User: Which surface of bacterial ammonia monooxygenase does this nanobody cover?

Target: MSGFTRLSAVLEDADGKLFFGCPGCNMLHGLNVLNGLKPDWTWNGDAEKPKFSPSVLVTYRWGPEQAEVRCHSFAREGRIEFFSDCTHALAGKTVDLPSVEDY

Starting nanobody: QLQLVESGGGLVQPGGSLRLSCEASGFTFGNDISGWYRQAPGKQRELVAFIHVIGPTKYADSVKGRFTISRDNAKNTVYLQMNSLRPEDTAIYYCAASINSPNTRFIYWGKGTPVTVSS

The predicted pose of the binder on its target:
């Protein structure tokens, strides 16, 4: 296999790990869904308007200051809802899931 | 002590080639995504290439056909072969890898290796 499989404009698959674009982190987030690996997420099966449970928490350190980044979100109804504890500019906002081609 | 160390950057003329390396220590590249991002001064960080443990790859449109990501599990190293380099490829290149734990996904970043493409 030479690449990721496009399931929709907003969702890709690589060996049962599902990927969507995160405009808060400006990167893809990947979730174990169909691959038997833990921790895993439950998917509603809708590639166009995906919903994943539970919420997604991603943390890392980035940049010259090695500042902690926290991205805490919930994907549903084809949108991504950012909780207020995110450290990025979209904290507390809800936006449409972007095209995976943008990432 | 988890660490990603990039090497192989430098100054190169347009049309030239470089090979970047990213060696992991304190963990092995596992059942997840690893790859390369880059950031030029005054610009947002952008994806360059990802590789999944079983081989699937993803490239930014701006580098398709010129860059190749690969991985050597015996050396615990991810590579980026960069051919036909252009001035717009000038950036600091960062290695990234994710590690899952219960309810949290951690992303580890290298310190970056600078690449300058200039005549």
């Amino acid at each position: 296999m030479s690449g990721f499989t496009r399931l929709s404009a907003v969702l890709e698959d690589a060996d049962g790990k599902l990927f969507f674009g995160c405009p808060g982190c400006n990167m893809l987030h990947g979730l174990n869904v169909l691959n038997g690996l833990k921790p895993d997420w439950t998917w509603n099966g809708d590639a166009e308007k995906p919903k994943f449970s539970p919420s997604v928490l991603v943390t890392y350190r980035w940049g010259p200051e090695q500042a902690e980044v926290r991205c805490h979100s919930f994907a549903r109804e084809g949108r991504i809802e950012f909780f207020s504890d995110c450290t990025h500019a979209l904290a507390g906002k809800t936006v449409d899931l972007p095209s995976v081609e943008d990432y | 002590q988890l660490q990603l160390v990039e090497s192989g950057g430098g100054l190169v003329q347009p049309g030239g080639s470089l090979r970047l390396s990213c060696e992991a220590s304190g963990f092995t590249f596992g059942n997840d995504i690893s790859g390369w991002y880059r950031q030029a001064p005054g610009k947002q960080r952008e994806l360059v290439a990802f590789i999944h443990v079983i081989g699937p790859t993803k490239y930014a449109d701006s580098v398709k056909g010129r860059f190749t990501i690969s991985r050597d599990n015996a050396k615990n190293t991810v590579y980026l072969q960069m051919n036909s380099l252009r001035p717009e490829d000038t950036a600091i290149y960062y290695c990234a890898a994710s590690i899952n734990s219960p309810n949290t996904r951690f992303i580890y970043w290298g310190k970056g290796t600078p690449v300058t493409v200039s005549s």

Expert: It covers a set of strands and their neighbouring loops. CDR3 pairs with the target strand carrying L57 and T59, CDR1 meets target K17 and F19, and CDR2 lies against target F4, E12 and L28. The framework reaches target M27 and W62. Numbering is sequential along each chain, with no antibody scheme. All structures and outcomes here come from computational predictions of the complex, and none is measured.

User: What happens in the first step, with D32G and N103D?

Expert: The variant ranks far worse, so the start remains the current lead. Binder D32 forms a salt bridge with target K17, while binder N103 only grazes target L57. Glycine cannot keep that bridge, which may matter, but the variant has no reliable placement from which to read new contacts.

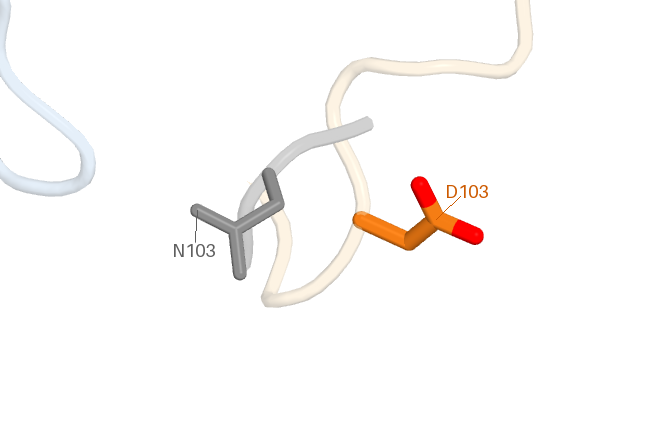
N103D is overlaid on the earlier pose, old side chain gray and new orange, with no target residue (blue in other close-ups) near enough to draw. Throughout, dashed lines are the polar contacts of just the one model drawn; the text goes by what most predictions agree on, which may be fewer bonds.

User: What about T57I, N100G and F106L?

Expert: Together they rank worse. The binder's T57 hydrogen-bonds to the backbone of target S2, and its N100 and F106 rest on target P39 and T59. All three replacements make only glancing contact, and a new hydrogen bond from binder R45 to target Y60 apparently fails to compensate.

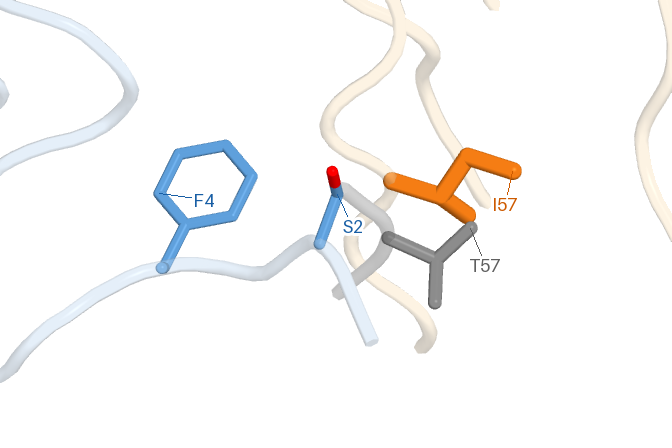
T57I is shown with target S2 and F4.

User: And T57H with K58Y?

Expert: That pair ranks far worse. Binder K58 lies against target F4 and L28 and pairs its charge with target E12. Tyrosine is bulkier and uncharged, a plausible problem, though its neighbour changes too and the resulting pose is too uncertain to interpret.

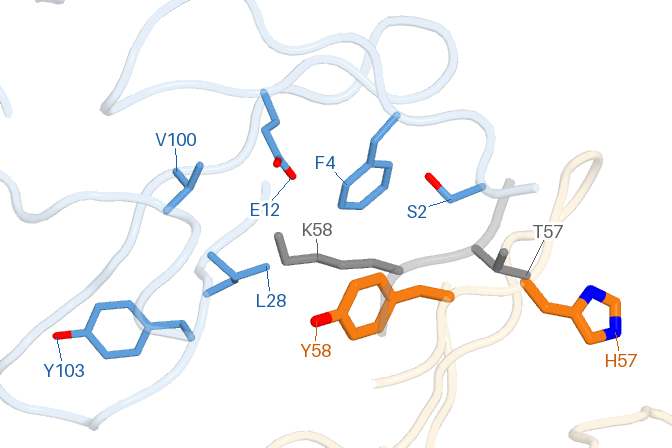
K58Y and T57H appear near target S2, F4, E12 and L28.

User: How do N103I and I107H fare?

Expert: They rank worse. Binder I107 nestles among target M27, V58 and Y60 and shares a backbone hydrogen bond with target T59, whereas the more polar histidine hardly engages. Binder I103 gains contacts with target G30, W41 and V58, but the nanobody shifts and loses its salt bridge to target K17.

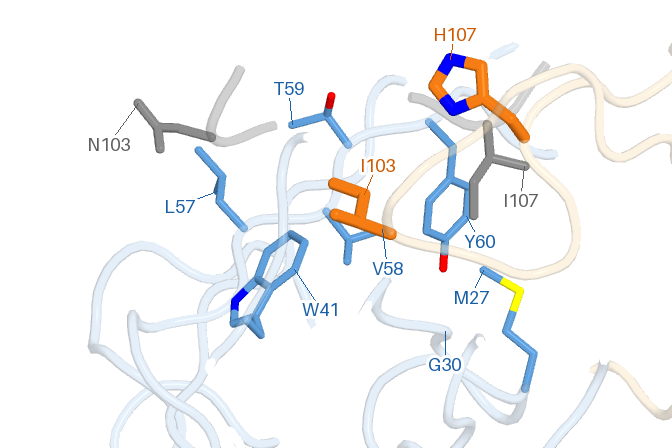
I107H and N103I are drawn with target M27, G30, W41, V58, T59 and Y60.

User: What do I33L, K58V and F106N do?

Expert: This step ranks far worse. The original residues touch target F19, E12 and T59 respectively, and the variant finds no dependable pose. Valine cannot make a salt bridge to target E12, but any of the three substitutions could contribute.

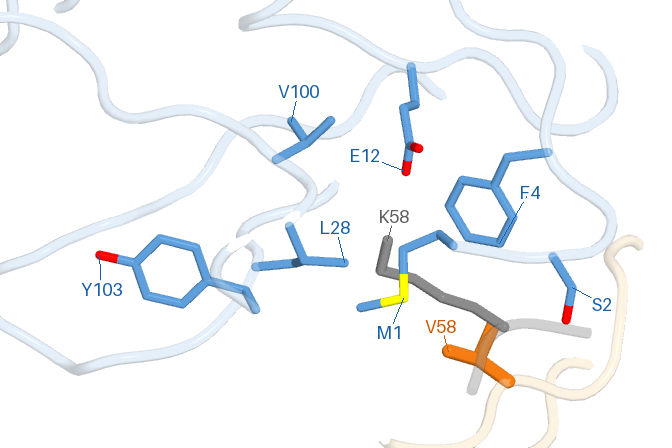
K58V is shown beside target F4, E12 and L28.

User: What comes of D32A, N100D and I107D?

Expert: The design ranks worse. Binder positions 32 and 100 let go of target K17 and P39, binder D107 only brushes target Y60, and the pose moves. A carboxylate is costly to bury, so it probably suits isoleucine's nonpolar site poorly.

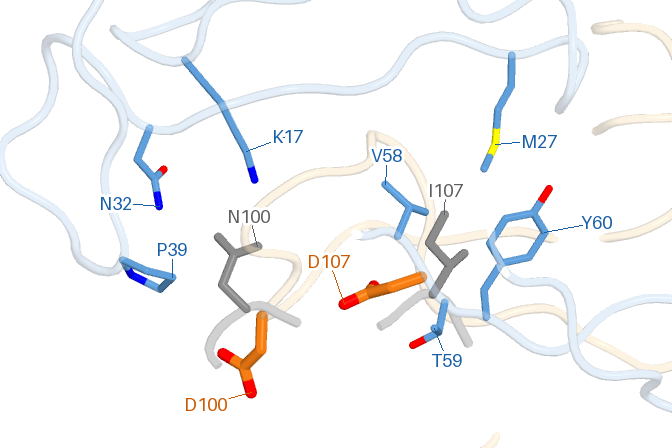
I107D and N100D appear with target K17, M27, P39, V58 and Y60.

User: How about I33H, V53R and R105Y?

Expert: This variant ranks better and becomes the current lead, carrying all three forward. Binder Y105 keeps arginine's hydrogen bonds to the target backbone and adds packing on target H29 and L31, as a broad, flat ring can. Binder H33 touches target K17 as well as F19. Binder R53 forms a salt bridge with target D15 and reaches target L37, where valine has no lasting contact. The credit cannot be divided among them.

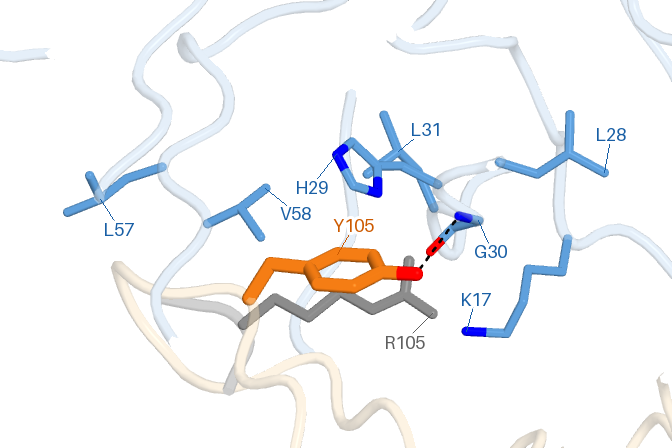
R105Y is shown with target H29, G30, L31, L57 and V58.

User: From there, what do N100L and F106K give?

Expert: They rank better, and both join the current lead. After the previous step, binder N100 hydrogen-bonds to target K17, G30 and N32. Leucine gives up those bonds but still lies against target P39 and W41, whose rings may suit its nonpolar surface. Binder position 106 only skims target T59 before and after, so contacts say little about lysine's share.

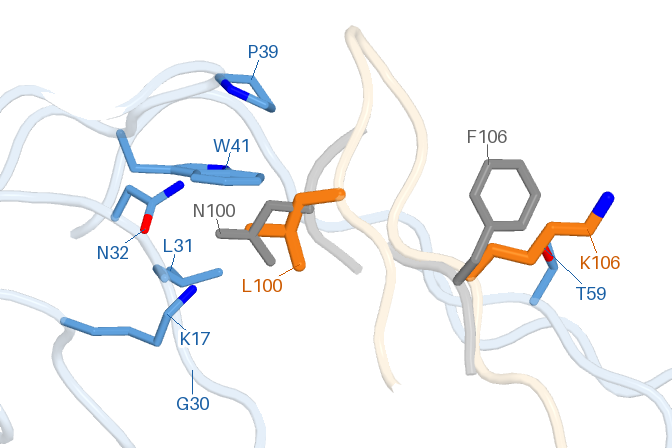
N100L and F106K are drawn with target K17, N32, P39, W41 and T59.

User: What about H33Y, I54V and I107L?

Expert: The combination ranks worse. Each position keeps its target partners: K17 and F19 for the first, D15 for the second, and M27, V58, T59 and Y60 for the third. Elsewhere, binder F50 and H52 lose touch with target F4 and K17, but the contacts offer no clear explanation.

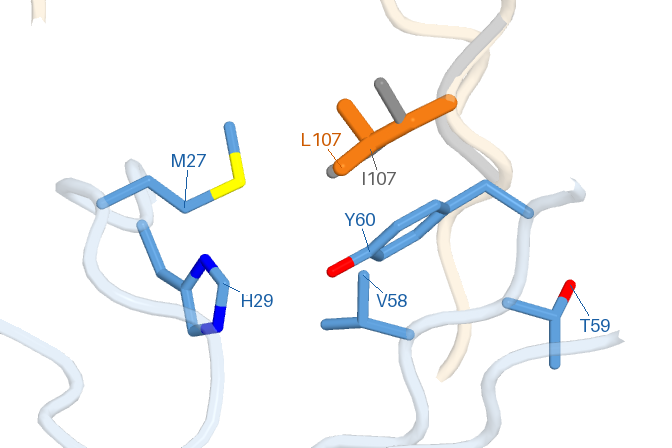
I107L appears among target M27, V58, T59 and Y60.

User: And N31D with L100P?

Expert: These rank worse than the current lead. Binder position 31 has no stable contact either way, while proline keeps target P39 and loses target W41. Its shorter reach or stiffer backbone may be responsible.

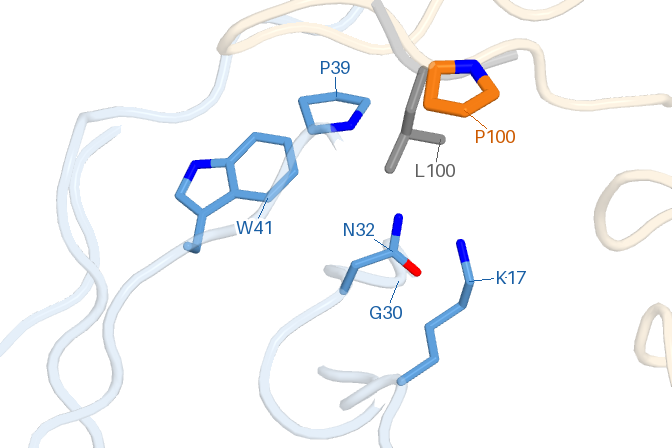
L100P is shown near target P39 and W41.

User: How does K58V do alongside I107T?

Expert: It ranks far worse, with no trustworthy placement on the target. The binder loses the charge that pairs with target E12 and offers a smaller, more polar side chain to target M27, V58 and Y60. Either could hurt.

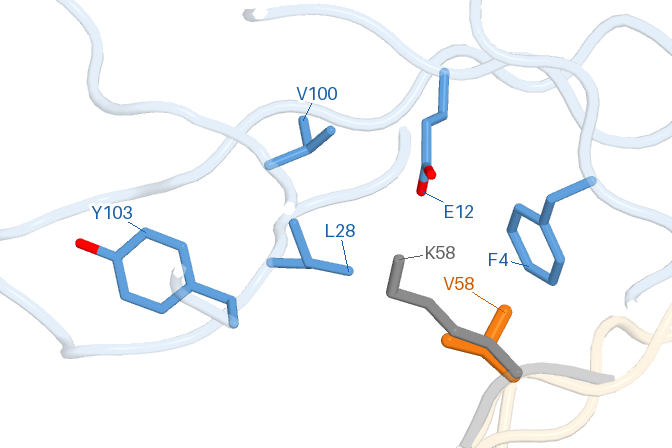
K58V is overlaid on the earlier pose beside target F4, E12 and L28.

User: What follows from S101I and I107R?

Expert: The result ranks far worse. Binder S101 has only marginal contact with target P39, whereas binder I107 occupies a hydrophobic patch. Long, charged arginine seems the likelier cause, though the pose is too uncertain to confirm it.

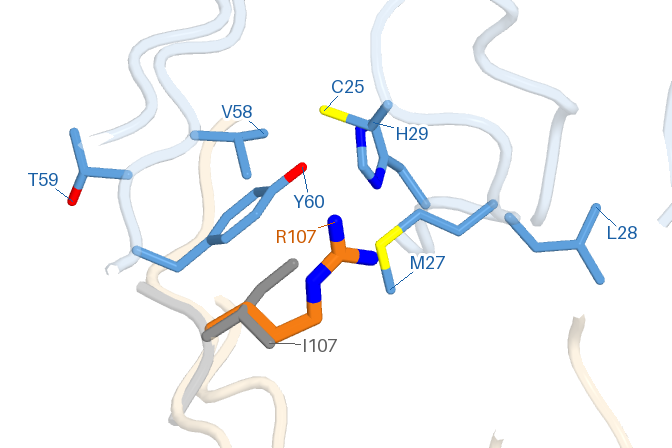
I107R is overlaid on the earlier pose with target M27, V58 and Y60.

User: What about R53K and Y105F?

Expert: This step ranks worse. Lysine loosens the contact arginine makes with target L37. Phenylalanine keeps the strand pairing and reaches target W41 and V56, but loses target H29 and the hydrogen bond to the backbone of target G30. That suggests a role for tyrosine's hydroxyl, without isolating it.

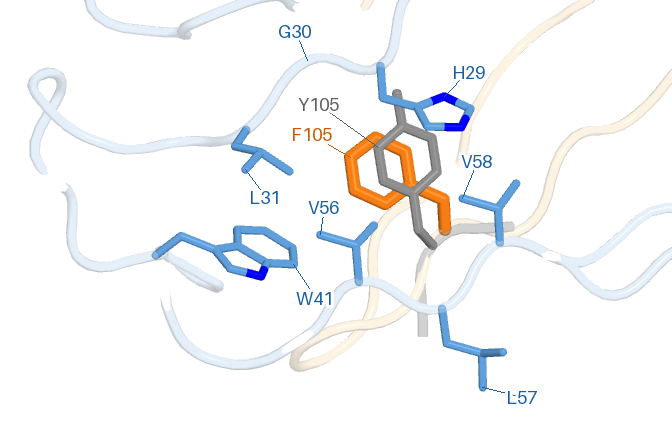
Y105F is drawn with target H29, G30, L31, W41 and V56.

User: How do L100D and N103T compare?

Expert: They rank far worse. Binder D100 trades packing on target W41 for a salt bridge with target K17 and a hydrogen bond to target N32, and binder T103 loses a faint contact with target L57. The new polar bonds may not repay the cost of stripping water from aspartate.

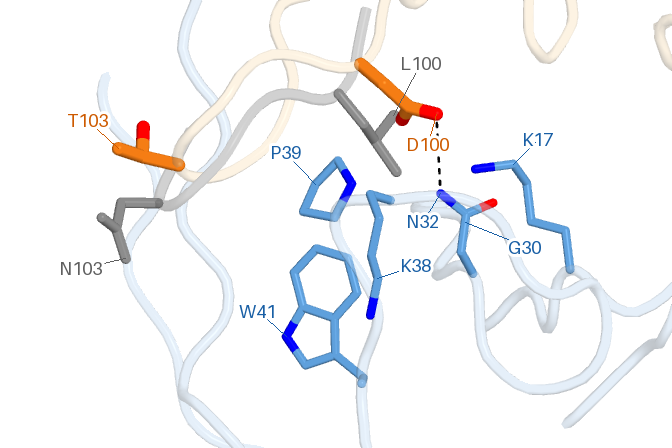
L100D and N103T appear with target K17, N32, P39 and W41.

User: And N31W with L100I?

Expert: The pair ranks worse. Isoleucine touches target P39 and W41 as leucine does, and tryptophan, like asparagine, finds no steady partner. Binder H52 loses its contacts with target A14 and F19, so the effect may be indirect.

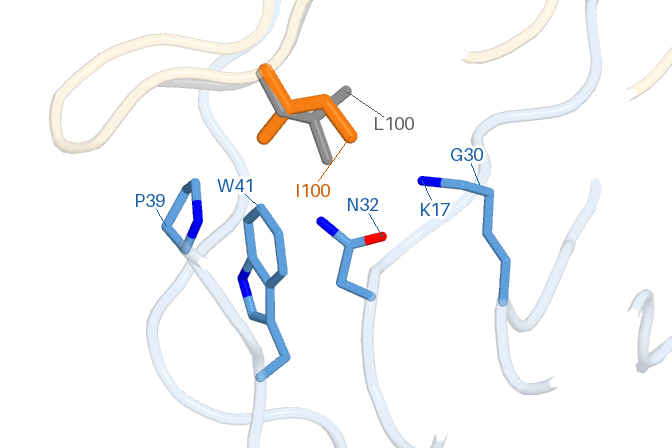
L100I is shown beside target P39 and W41.

User: What happens with K58V, P102A and Y105N?

Expert: That design ranks far worse and cannot be placed with confidence. Binder P102 scarcely meets target P39, so the likelier losses are the lysine that pairs with target E12 and the ring covering target H29, G30 and L31.

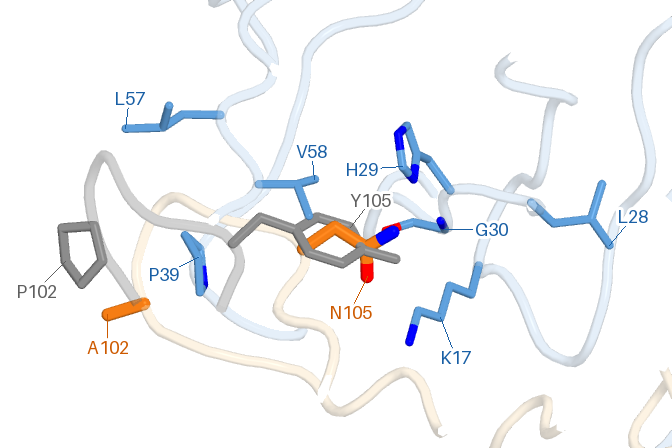
Y105N and P102A are drawn with target H29, G30, P39 and V58.

User: What about N31H and F50I?

Expert: They rank better, and the current lead takes both. Binder H31 rests on target L37, where asparagine has no steady contact. Binder I50 keeps target F4 and F19 and adds target L28, so a smaller, branched side chain may fit this hydrophobic cluster more closely. Binder T57 also gains a backbone hydrogen bond with target F4. Either substitution could account for the gain.

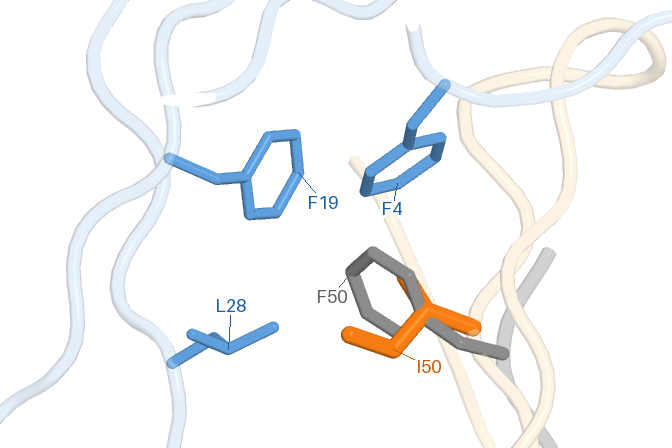
F50I appears among target F4, F19 and L28.

User: And I50F with I107D?

Expert: This variant ranks far worse. Restoring phenylalanine gives up that position's contact with target L28. Binder D107 keeps the backbone bond to target T59 and still touches target Y60, but loses target M27 and V58, so nonpolar packing thins at both sites.

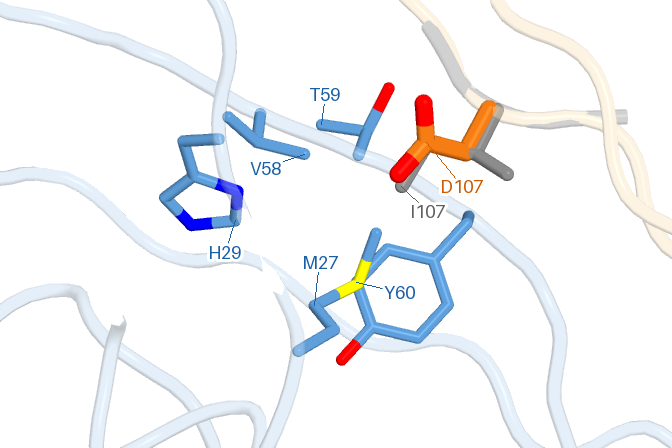
I107D is shown with target M27, V58, T59 and Y60.

User: Which design ranks best overall?

Expert: The one carrying N31H, I33H, F50I, V53R, N100L, R105Y and F106K. It ranks far better than the start, and its interface is predicted with confidence.

Its sequence: QLQLVESGGGLVQPGGSLRLSCEASGFTFGHDHSGWYRQAPGKQRELVAIIHRIGPTKYADSVKGRFTISRDNAKNTVYLQMNSLRPEDTAIYYCAASILSPNTYKIYWGKGTPVTVSS

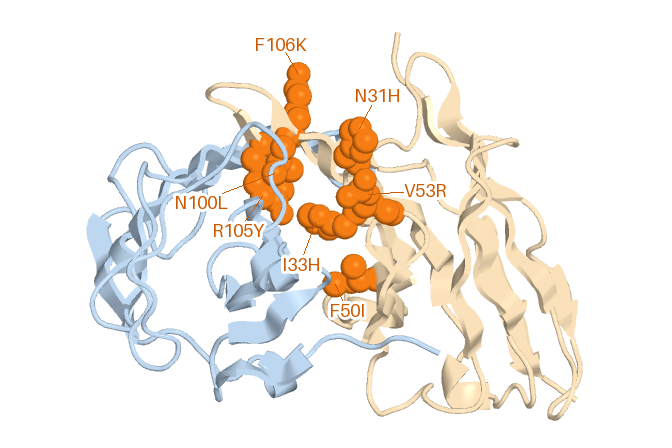
The whole final complex shows the target in pale blue and the binder in pale orange, with side chains that differ from the start as orange spheres.

User: What does this target want from a binder?

Expert: Every step combines substitutions, so preferences at single positions are inferences. The predictions favor a CDR3 that pairs its backbone with target L57 and T59 and presents three side chains: tyrosine at 105 against target H29, G30 and L31, isoleucine at 107 among target M27, V58 and Y60, and leucine at 100 on target P39 and W41.

In the other binder loops, they favor lysine at 58 opposite target E12, aspartate at 32 opposite target K17, and isoleucine at 50 among target F4, F19 and L28. Histidines at binder 31 and 33 accompany gains, touching target L37 and F19. The binder's framework aromatics Y37, Y94 and W109 cover target M27 and W62, though no step varies them.

The predictions argue against replacing binder K58, since every such variant lacks a reliable pose, and against polar or charged residues at binder 107 or aspartate at binder 100. Even the conservative I107L, L100I and Y105F occur in designs that rank worse, which suggests that exact side-chain shape matters alongside general chemistry.